Biochemist: What chemical problem does this site pose? The target is a peptidoglycan binding-like domain-containing protein from Cyanophyceae, and its partner is a 74-residue minibinder.

Target sequence: MTNYKNSEIRSILNGLGYRSHLNSNDLDFPISQDESDLTDEPTRKAIMKFQVDYDLTVDGVVGQQTMAKMQEEMNVLHEELNWIMGTNISLDQPFYGRKTINAVQQFQRRYIITIDGLASFALREELFETLQDNAQATSTNTAVI

Starting binder sequence: RRLKVPFGRLSSYEDLRQQLRDLLAEVGVTYEEFMTERNAYYSALEESGDEEEPFSSFVFLLRYLRAVLAAQAQ

The two are predicted to dock like this:
Amino acid sequence: MTNYKNSEIRSILNGLGYRSHLNSNDLDFPISQDESDLTDEPTRKAIMKFQVDYDLTVDGVVGQQTMAKMQEEMNVLHEELNWIMGTNISLDQPFYGRKTINAVQQFQRRYIITIDGLASFALREELFETLQDNAQATSTNTAVI
Amino acid sequence: RRLKVPFGRLSSYEDLRQQLRDLLAEVGVTYEEFMTERNAYYSALEESGDEEEPFSSFVFLLRYLRAVLAAQAQ
């Protein structure tokens, strides 16, 4: 398991809706190039919100527990996007990157949602419900091949 | 041959993955073999420069299973 760089952690927090564009100087939001320590107040607050949401130790520090959860959630996001949208986002070392943004935007455009490329908690709920709906539709009456 | 595609109610993505493993095993294919073919298909689409949106992996799965069953019937 490879640790994320600080810019990658910021990008994940941005993309999952934990950090606001208004609190960053990132020219390509949600993608961040900022490698500074994760100690600025907007970043610490974002980490703590993530930790609360996933029932982790709420200390504002990306330790191994928080790191592993971020990797897990990014894998789920990418796997769901690949299934629903027919994308091919790599599942090795999952980052919130250009392919992630594009796939989220495709999903948002198809389902008439704000097209901002951000996989907020609400969008991730919609994505899982869409996965369920598509699986159910696939399972009905496909008895003969 | 008739093959049902029995995705039950999902509680998680891991649930889908497990149900997919069980389905593929009925035709003698591992999840890893299926994913290799799936990834190759979508990589070829990306390289071809086709501008149309790709269809979902559920559609690919149905086509894949039909091809496997057809090959086995020969």

Structural biologist: The site mixes greasy and charged side chains on helices with polar loops and a short strand. A binder has to cover the nonpolar surface while compensating any polar groups it takes away from water. The structures and binding effects here may be reasonable, but all are computed and none is measured.

Biochemist: Take the starting binder as the parent sequence. Its Arg2 lies in a loop against target Val144. What does Arg2Lys do?

Structural biologist: Predicted binding stays about the same, so the change is not kept. Lysine rests against target Thr142 and Val144, suggesting that either long, positive side chain can serve.

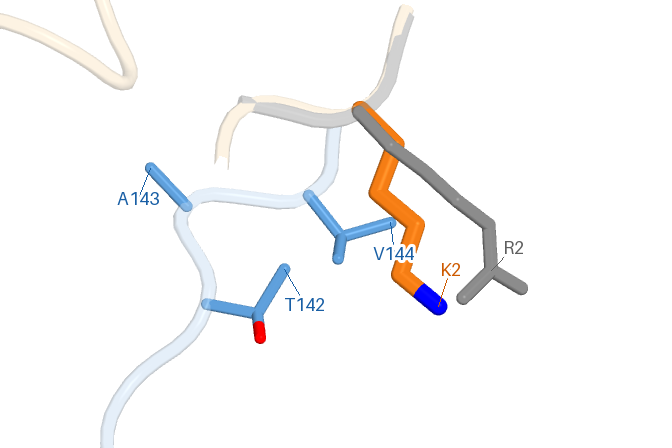
Arg2Lys beside target Thr142, Ala143 and Val144, with the old side chain gray, the new one orange and target residues blue. In every panel, a dashed line is a polar contact in that particular model; the description keeps to bonds found in a majority of the models.

Biochemist: Binder Tyr13, in the first helix, touches target Glu79 and Trp83 and hydrogen-bonds to the latter. What about Tyr13Glu?

Structural biologist: That design is predicted to bind much more weakly, and tyrosine stays. No reliable pose emerges, but a carboxylate would probably be repelled by target Glu79 and Glu80 and cover the tryptophan poorly.

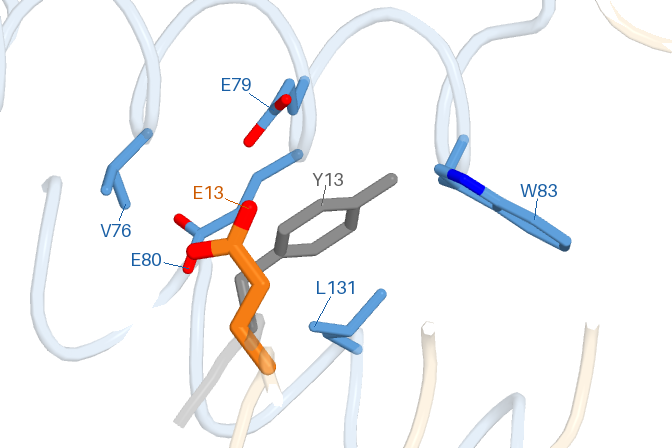
Tyr13Glu laid onto the parent pose, with target Val76, Glu79, Glu80, Trp83 and Leu131.

Biochemist: In the binder's third helix, Arg66 leans on target Ile145. How does Arg66Lys fare?

Structural biologist: The modelled interaction is essentially unchanged, and arginine remains. Lysine has no consistent target partner, so that contact seems to contribute little.

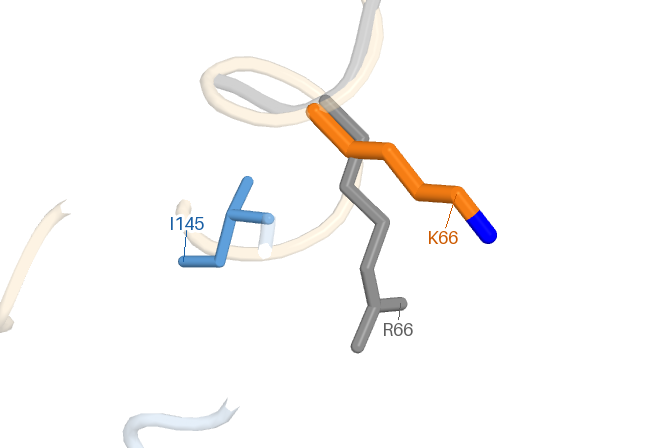
Arg66Lys near target Ile145.

Biochemist: Binder Arg38, in the second helix, hydrogen-bonds to target Asn88 and the backbone of Asn82 and Thr87. What follows from Arg38Gly?

Structural biologist: The modelled interaction gets far weaker, so the parent sequence stands. The binder cannot be placed with confidence. Glycine has no side chain to donate those hydrogen bonds, and it may also loosen the helix.

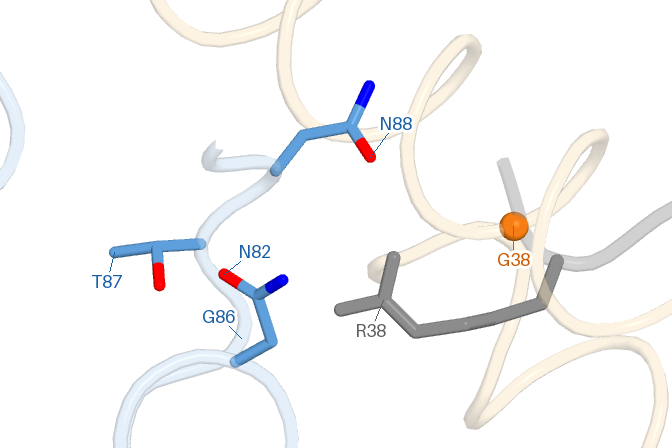
Arg38Gly laid onto the parent pose, with target Asn82, Gly86, Thr87 and Asn88.

Biochemist: And Val5Ser, where the valine in the binder's strand meets target Thr142?

Structural biologist: It is predicted to bind about as tightly, and valine is retained. Serine makes no lasting contact, and binder Arg2 leaves target Val144. Meanwhile binder Pro6 meets target Ser139 and binder Tyr13 hydrogen-bonds to target Glu79, so gains may offset losses.

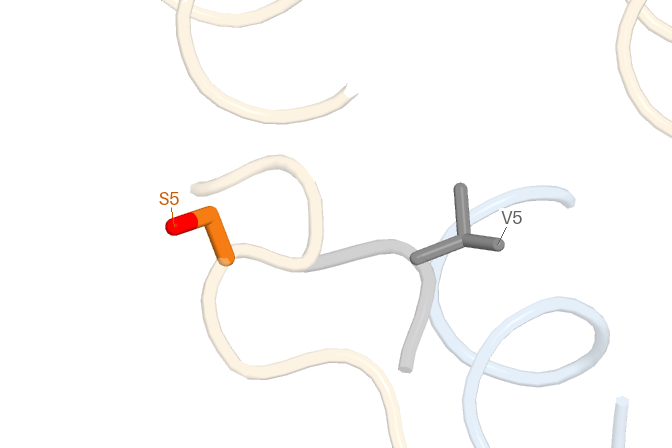
Val5Ser, with the earlier binder laid onto the new pose.

Biochemist: Binder Ser11 sits in a loop and only grazes target Phe128. Does Ser11Glu matter?

Structural biologist: Predicted binding hardly moves, and serine stays. Glutamate also just brushes that ring, so the position is probably peripheral enough to tolerate a charge.

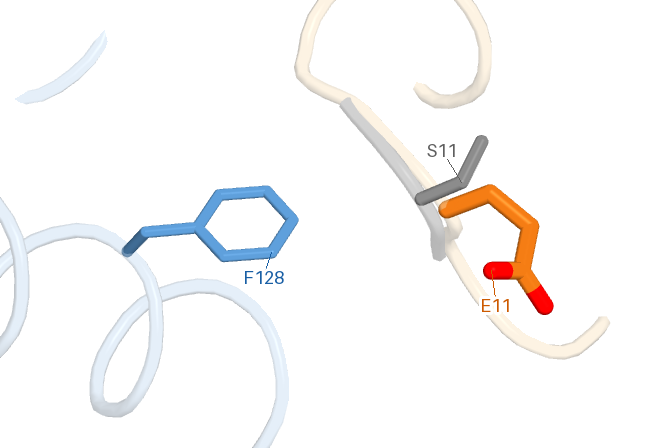
Ser11Glu beside target Phe128.

Biochemist: Binder Ser57, in the third helix, nestles against target Trp83, shares a backbone-to-backbone hydrogen bond with it, and bonds to the backbone of target Asn82. What does Ser57Arg give?

Structural biologist: Much weaker predicted binding, so it is dropped. There is no dependable pose to inspect, but arginine is probably too bulky where the two backbones approach so closely.

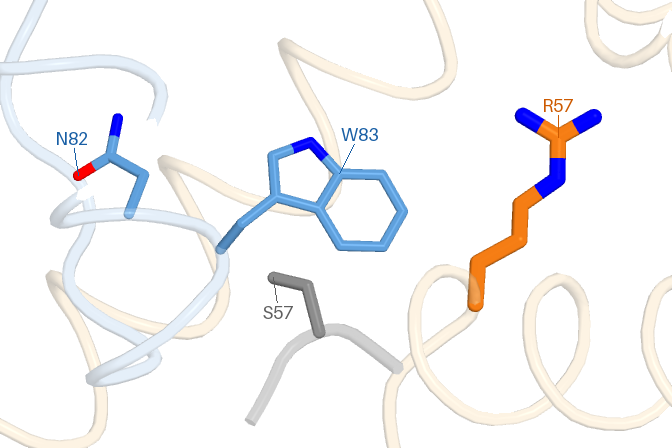
Ser57Arg laid onto the parent pose, with target Asn82 and Trp83.

Biochemist: Suppose Leu10His, Phe34Met and Arg38Gln come together. The loop leucine touches target Leu131 and Gln132, the second-helix phenylalanine meets target Trp83, and the arginine bonds to target Asn82, Thr87 and Asn88.

Structural biologist: This design is predicted to bind far more weakly and is set aside. Its placement is uncertain. Losing arginine's hydrogen bonds is a plausible cause, though the other changes may contribute.

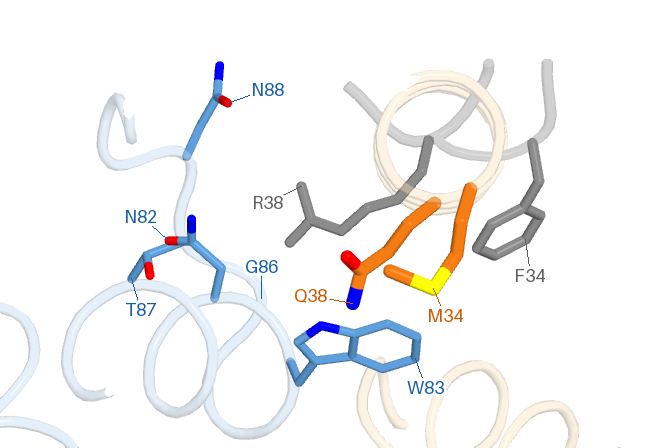
Arg38Gln and Phe34Met with target Asn82, Trp83, Gly86, Thr87 and Asn88.

Biochemist: Back at binder Tyr13, whose ring lies against target Glu79 and Trp83, what does Tyr13Val do?

Structural biologist: The modelled interaction gets much stronger, and this becomes the parent sequence. Valine fits against target Val76, Glu79, Glu80 and Leu131, although binder Phe34 eases away from target Trp83. A compact, nonpolar group apparently suits this patch, which includes the glutamates' carbon stems, better than a large ring does.

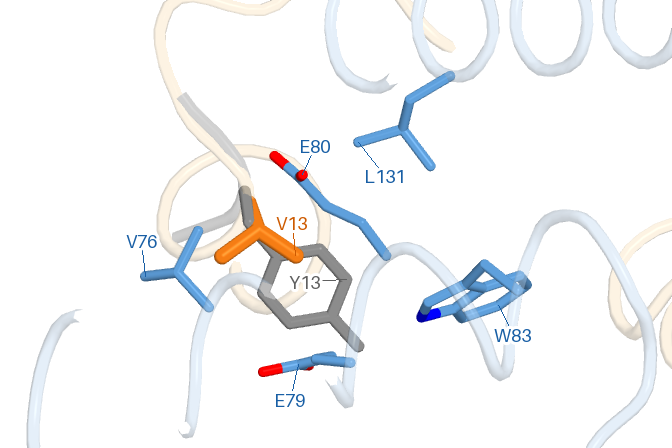
Tyr13Val among target Val76, Glu79, Glu80, Trp83 and Leu131.

Biochemist: What about Phe34Val, Ser57Met and Ala73Phe? The phenylalanine now only skims target Trp83, the serine bonds to target Asn82 and Trp83, and the third-helix alanine has no regular partner.

Structural biologist: Predicted binding is far weaker, and none is kept. No trustworthy pose results. Crowding at binder position 57 would fit the arginine result there, but that change is not isolated.

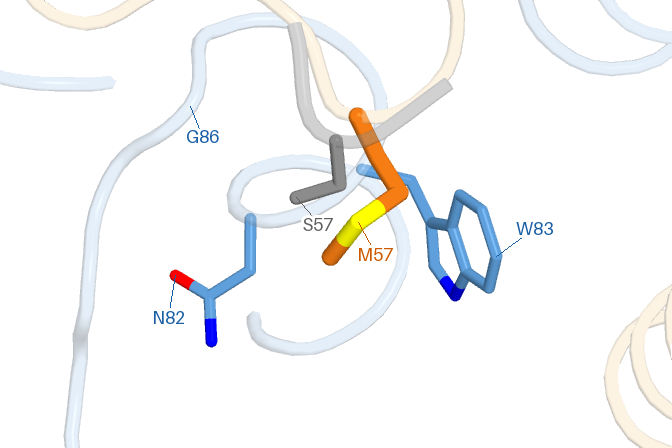
Ser57Met with target Asn82, Trp83 and Gly86.

Biochemist: Binder Leu20 reaches from the first helix to target Trp83. How does Leu20Val compare?

Structural biologist: It is predicted to bind more tightly and is carried forward. Valine still touches the tryptophan, binder Phe34 returns to it, and binder Leu10 gains target Phe128. The shorter side chain may let its neighbours settle closer.

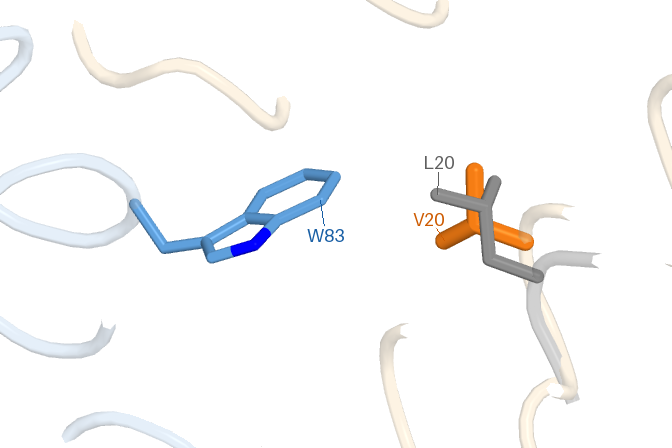
Leu20Val beside target Trp83.

Biochemist: Consider Lys4Arg, Val13Phe and Glu26Ala. The strand lysine brushes target Thr142, the valine contacts target Val76, Glu79, Glu80 and Leu131, and the first-helix glutamate has no stable contact.

Structural biologist: The modelled interaction gets weaker, leaving the parent sequence in place. Arginine lies against target Thr142. Phenylalanine reaches target Trp83 but gives up Val76 and Leu131, and binder Arg38 loses its bond to target Thr87. The ring resembles the earlier tyrosine and may fit similarly, though the changes cannot be separated.

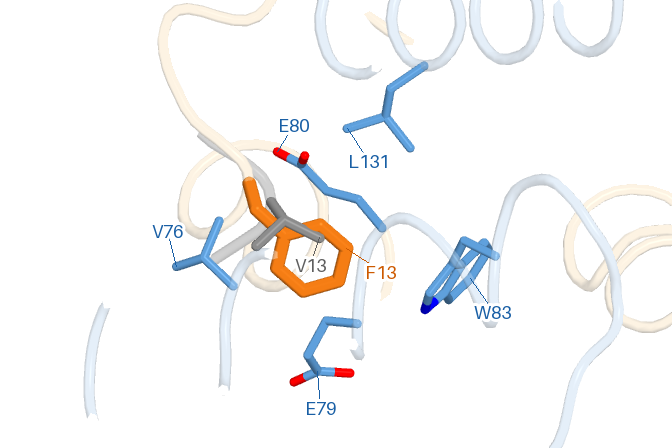
Val13Phe among target Val76, Glu79, Glu80, Trp83 and Leu131.

Biochemist: What happens with Glu46Gln, Ser56Gln and Ser57Glu? Binder Glu46, in the second helix, forms a salt bridge with target Lys99, binder loop residue Ser56 touches target Ile84, and binder Ser57 holds the target backbone.

Structural biologist: Binding is expected to be much weaker, so all are discarded. Neither glutamine keeps a steady contact, and the new glutamate touches target Trp83 without serine's hydrogen bonds. Those combined losses probably explain it.

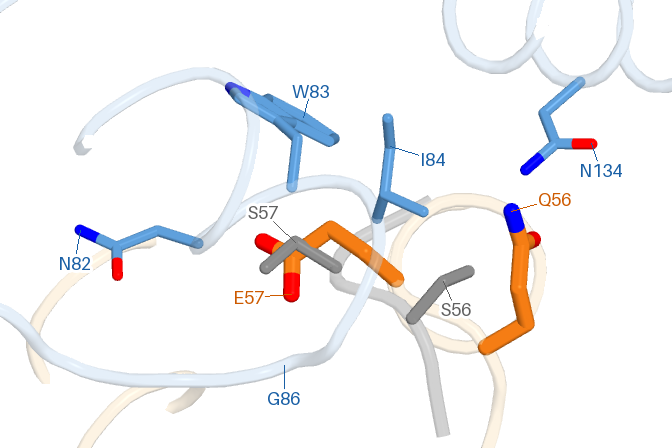
Ser57Glu and Ser56Gln with target Asn82, Trp83, Ile84, Gly86 and Asn134.

Biochemist: And Arg38Gln alone, replacing the arginine that bonds to target Asn82, Thr87 and Asn88?

Structural biologist: The modelled interaction weakens greatly, and arginine stays. Glutamine finds no lasting partner, and binder Ser43, Glu46 and Pro54 lose target Asn88, Lys99 and Gly86, respectively. Glutamine suits helices, so together with the glycine result this points to a need for arginine's reach and hydrogen-bond donors.

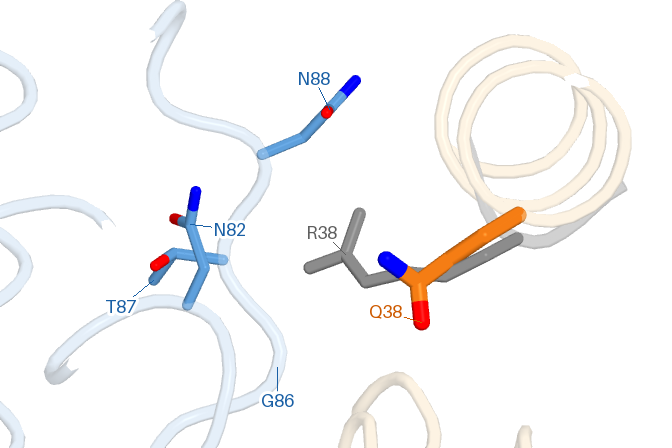
Arg38Gln with target Asn82, Gly86, Thr87 and Asn88.

Biochemist: How about Val13Asn, Tyr31Arg and Ser43Gln? The valine sits by target Val76 and Leu131. In the binder's second helix, the tyrosine grazes target Glu79 and Trp83, and the serine hydrogen-bonds to target Asn88.

Structural biologist: That combination is predicted to bind much more weakly and goes no further. Without a credible pose the cause is unclear, although polar asparagine may be a poor match for the surface valine covers.

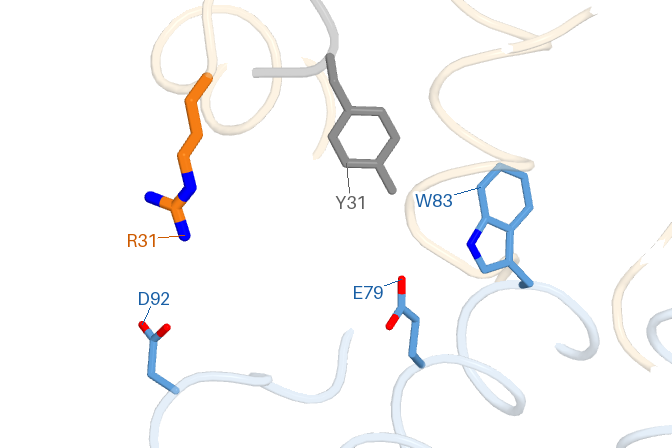
Tyr31Arg laid onto the parent pose, with target Glu79, Trp83 and Asp92.

Biochemist: Take Pro6Arg, Glu14Ala and Ser43Asp. The loop proline lightly touches target Ser139, the first-helix glutamate skims target Val76, and the serine bonds to target Asn88.

Structural biologist: The modelled interaction gets stronger, and all three enter the parent sequence. Aspartate keeps the bond to target Asn88, arginine only brushes target Ser139, and alanine has no persistent contact. Binder Val5 loses a backbone hydrogen bond to target Ser139. These contacts do not explain the gain, and no single change can be credited.

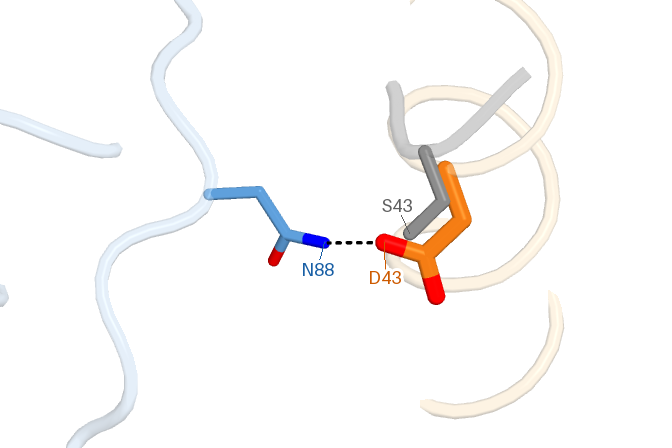
Ser43Asp beside target Asn88.

Biochemist: What of Arg1Leu, Asn39Ser and Phe58Thr? The terminal arginine has no fixed partner, the second-helix asparagine grazes target Asn88, and the third-helix phenylalanine lies among target Trp83, Leu131, Asn134, Ala135 and Thr138.

Structural biologist: Much weaker binding is predicted, so the parent sequence holds. Serine hydrogen-bonds to target Asn88 and threonine to target Thr138, but threonine no longer reaches target Leu131, Asn134 or Ala135. The salt bridge to target Lys99 also goes. The new bonds probably cannot replace the ring's broad packing, though its share is not isolated.

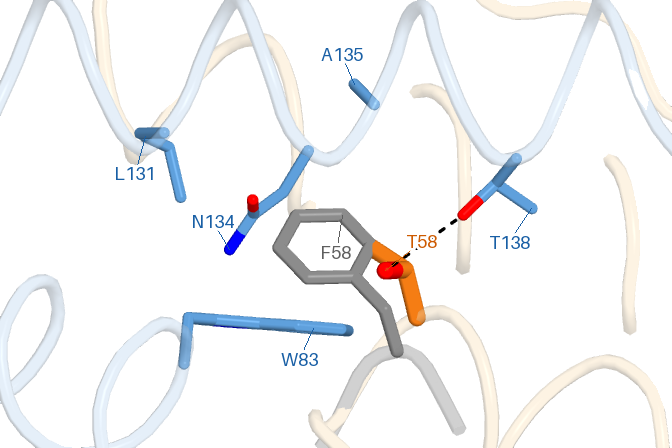
Phe58Thr with target Trp83, Leu131, Asn134, Ala135 and Thr138.

Biochemist: And Arg1Ile, Arg2Thr and Leu61Lys? Binder Arg1 lacks a steady contact, binder Arg2 now just skims target Thr142 and Val144, and the third-helix leucine rests on target Trp83.

Structural biologist: The modelled interaction becomes far weaker, and the design is not adopted. Isoleucine meets target Ile145, threonine grazes target Asn141 through Ala143, and lysine still touches target Trp83. However, the pose shifts, and binder Phe34, Tyr42 and Glu46 lose target Trp83, Asn88 and Lys99, respectively. A charge beside the tryptophan may be responsible, but the terminal changes could matter too.

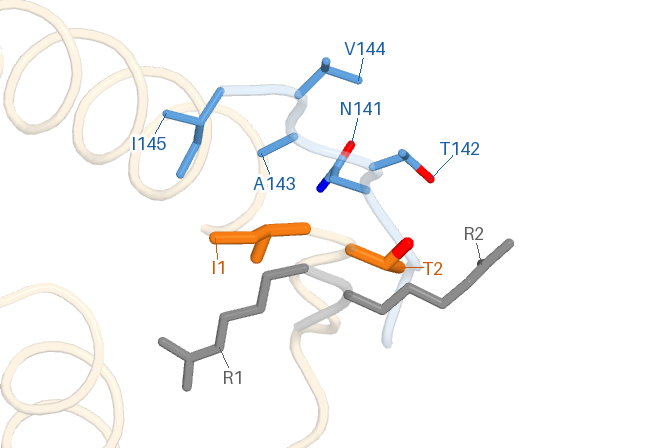
Arg1Ile and Arg2Thr beside target Asn141 through Ile145.

Biochemist: Which design ranks highest overall?

Structural biologist: The one carrying Pro6Arg, Tyr13Val, Glu14Ala, Leu20Val and Ser43Asp. It is predicted to bind much more tightly than the start, with a confidently modelled interface.

Its sequence: RRLKVRFGRLSSVADLRQQVRDLLAEVGVTYEEFMTERNAYYDALEESGDEEEPFSSFVFLLRYLRAVLAAQAQ

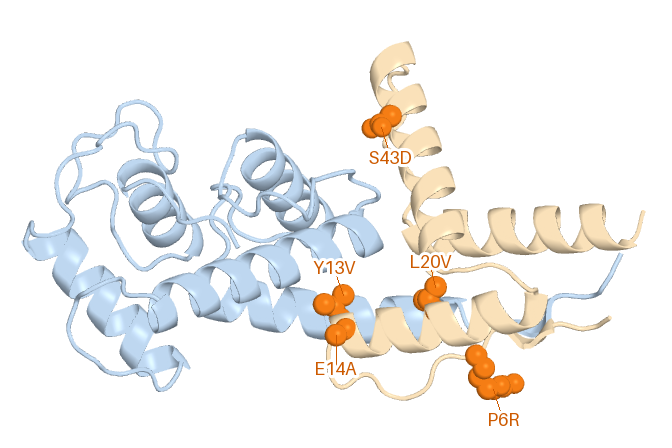
The whole final complex, with the target pale blue, the binder pale orange and side chains that differ from the start as orange spheres.

Biochemist: So what does this target want from a binder?

Structural biologist: The predictions favor a nonpolar surround for target Trp83, supplied by binder Leu16, Val20, Phe34, Phe58 and Leu61. Bigger is not always better: valine is preferred to leucine at binder position 20 and to tyrosine at 13, while position 58 appears to suit a broad ring. They also favor hydrogen bonds to the target backbone, from a long arginine at binder position 38 and a small serine at 57. The salt bridge from binder Glu46 to target Lys99 may help, and binder positions 2, 5, 11 and 66 look more tolerant.

The predictions argue against an acid at binder position 13, a shorter side chain at 38 and bulk at 57. Less certainly, because those changes come in combinations, they also disfavor polar or charged replacements for the nonpolar side chains around target Trp83.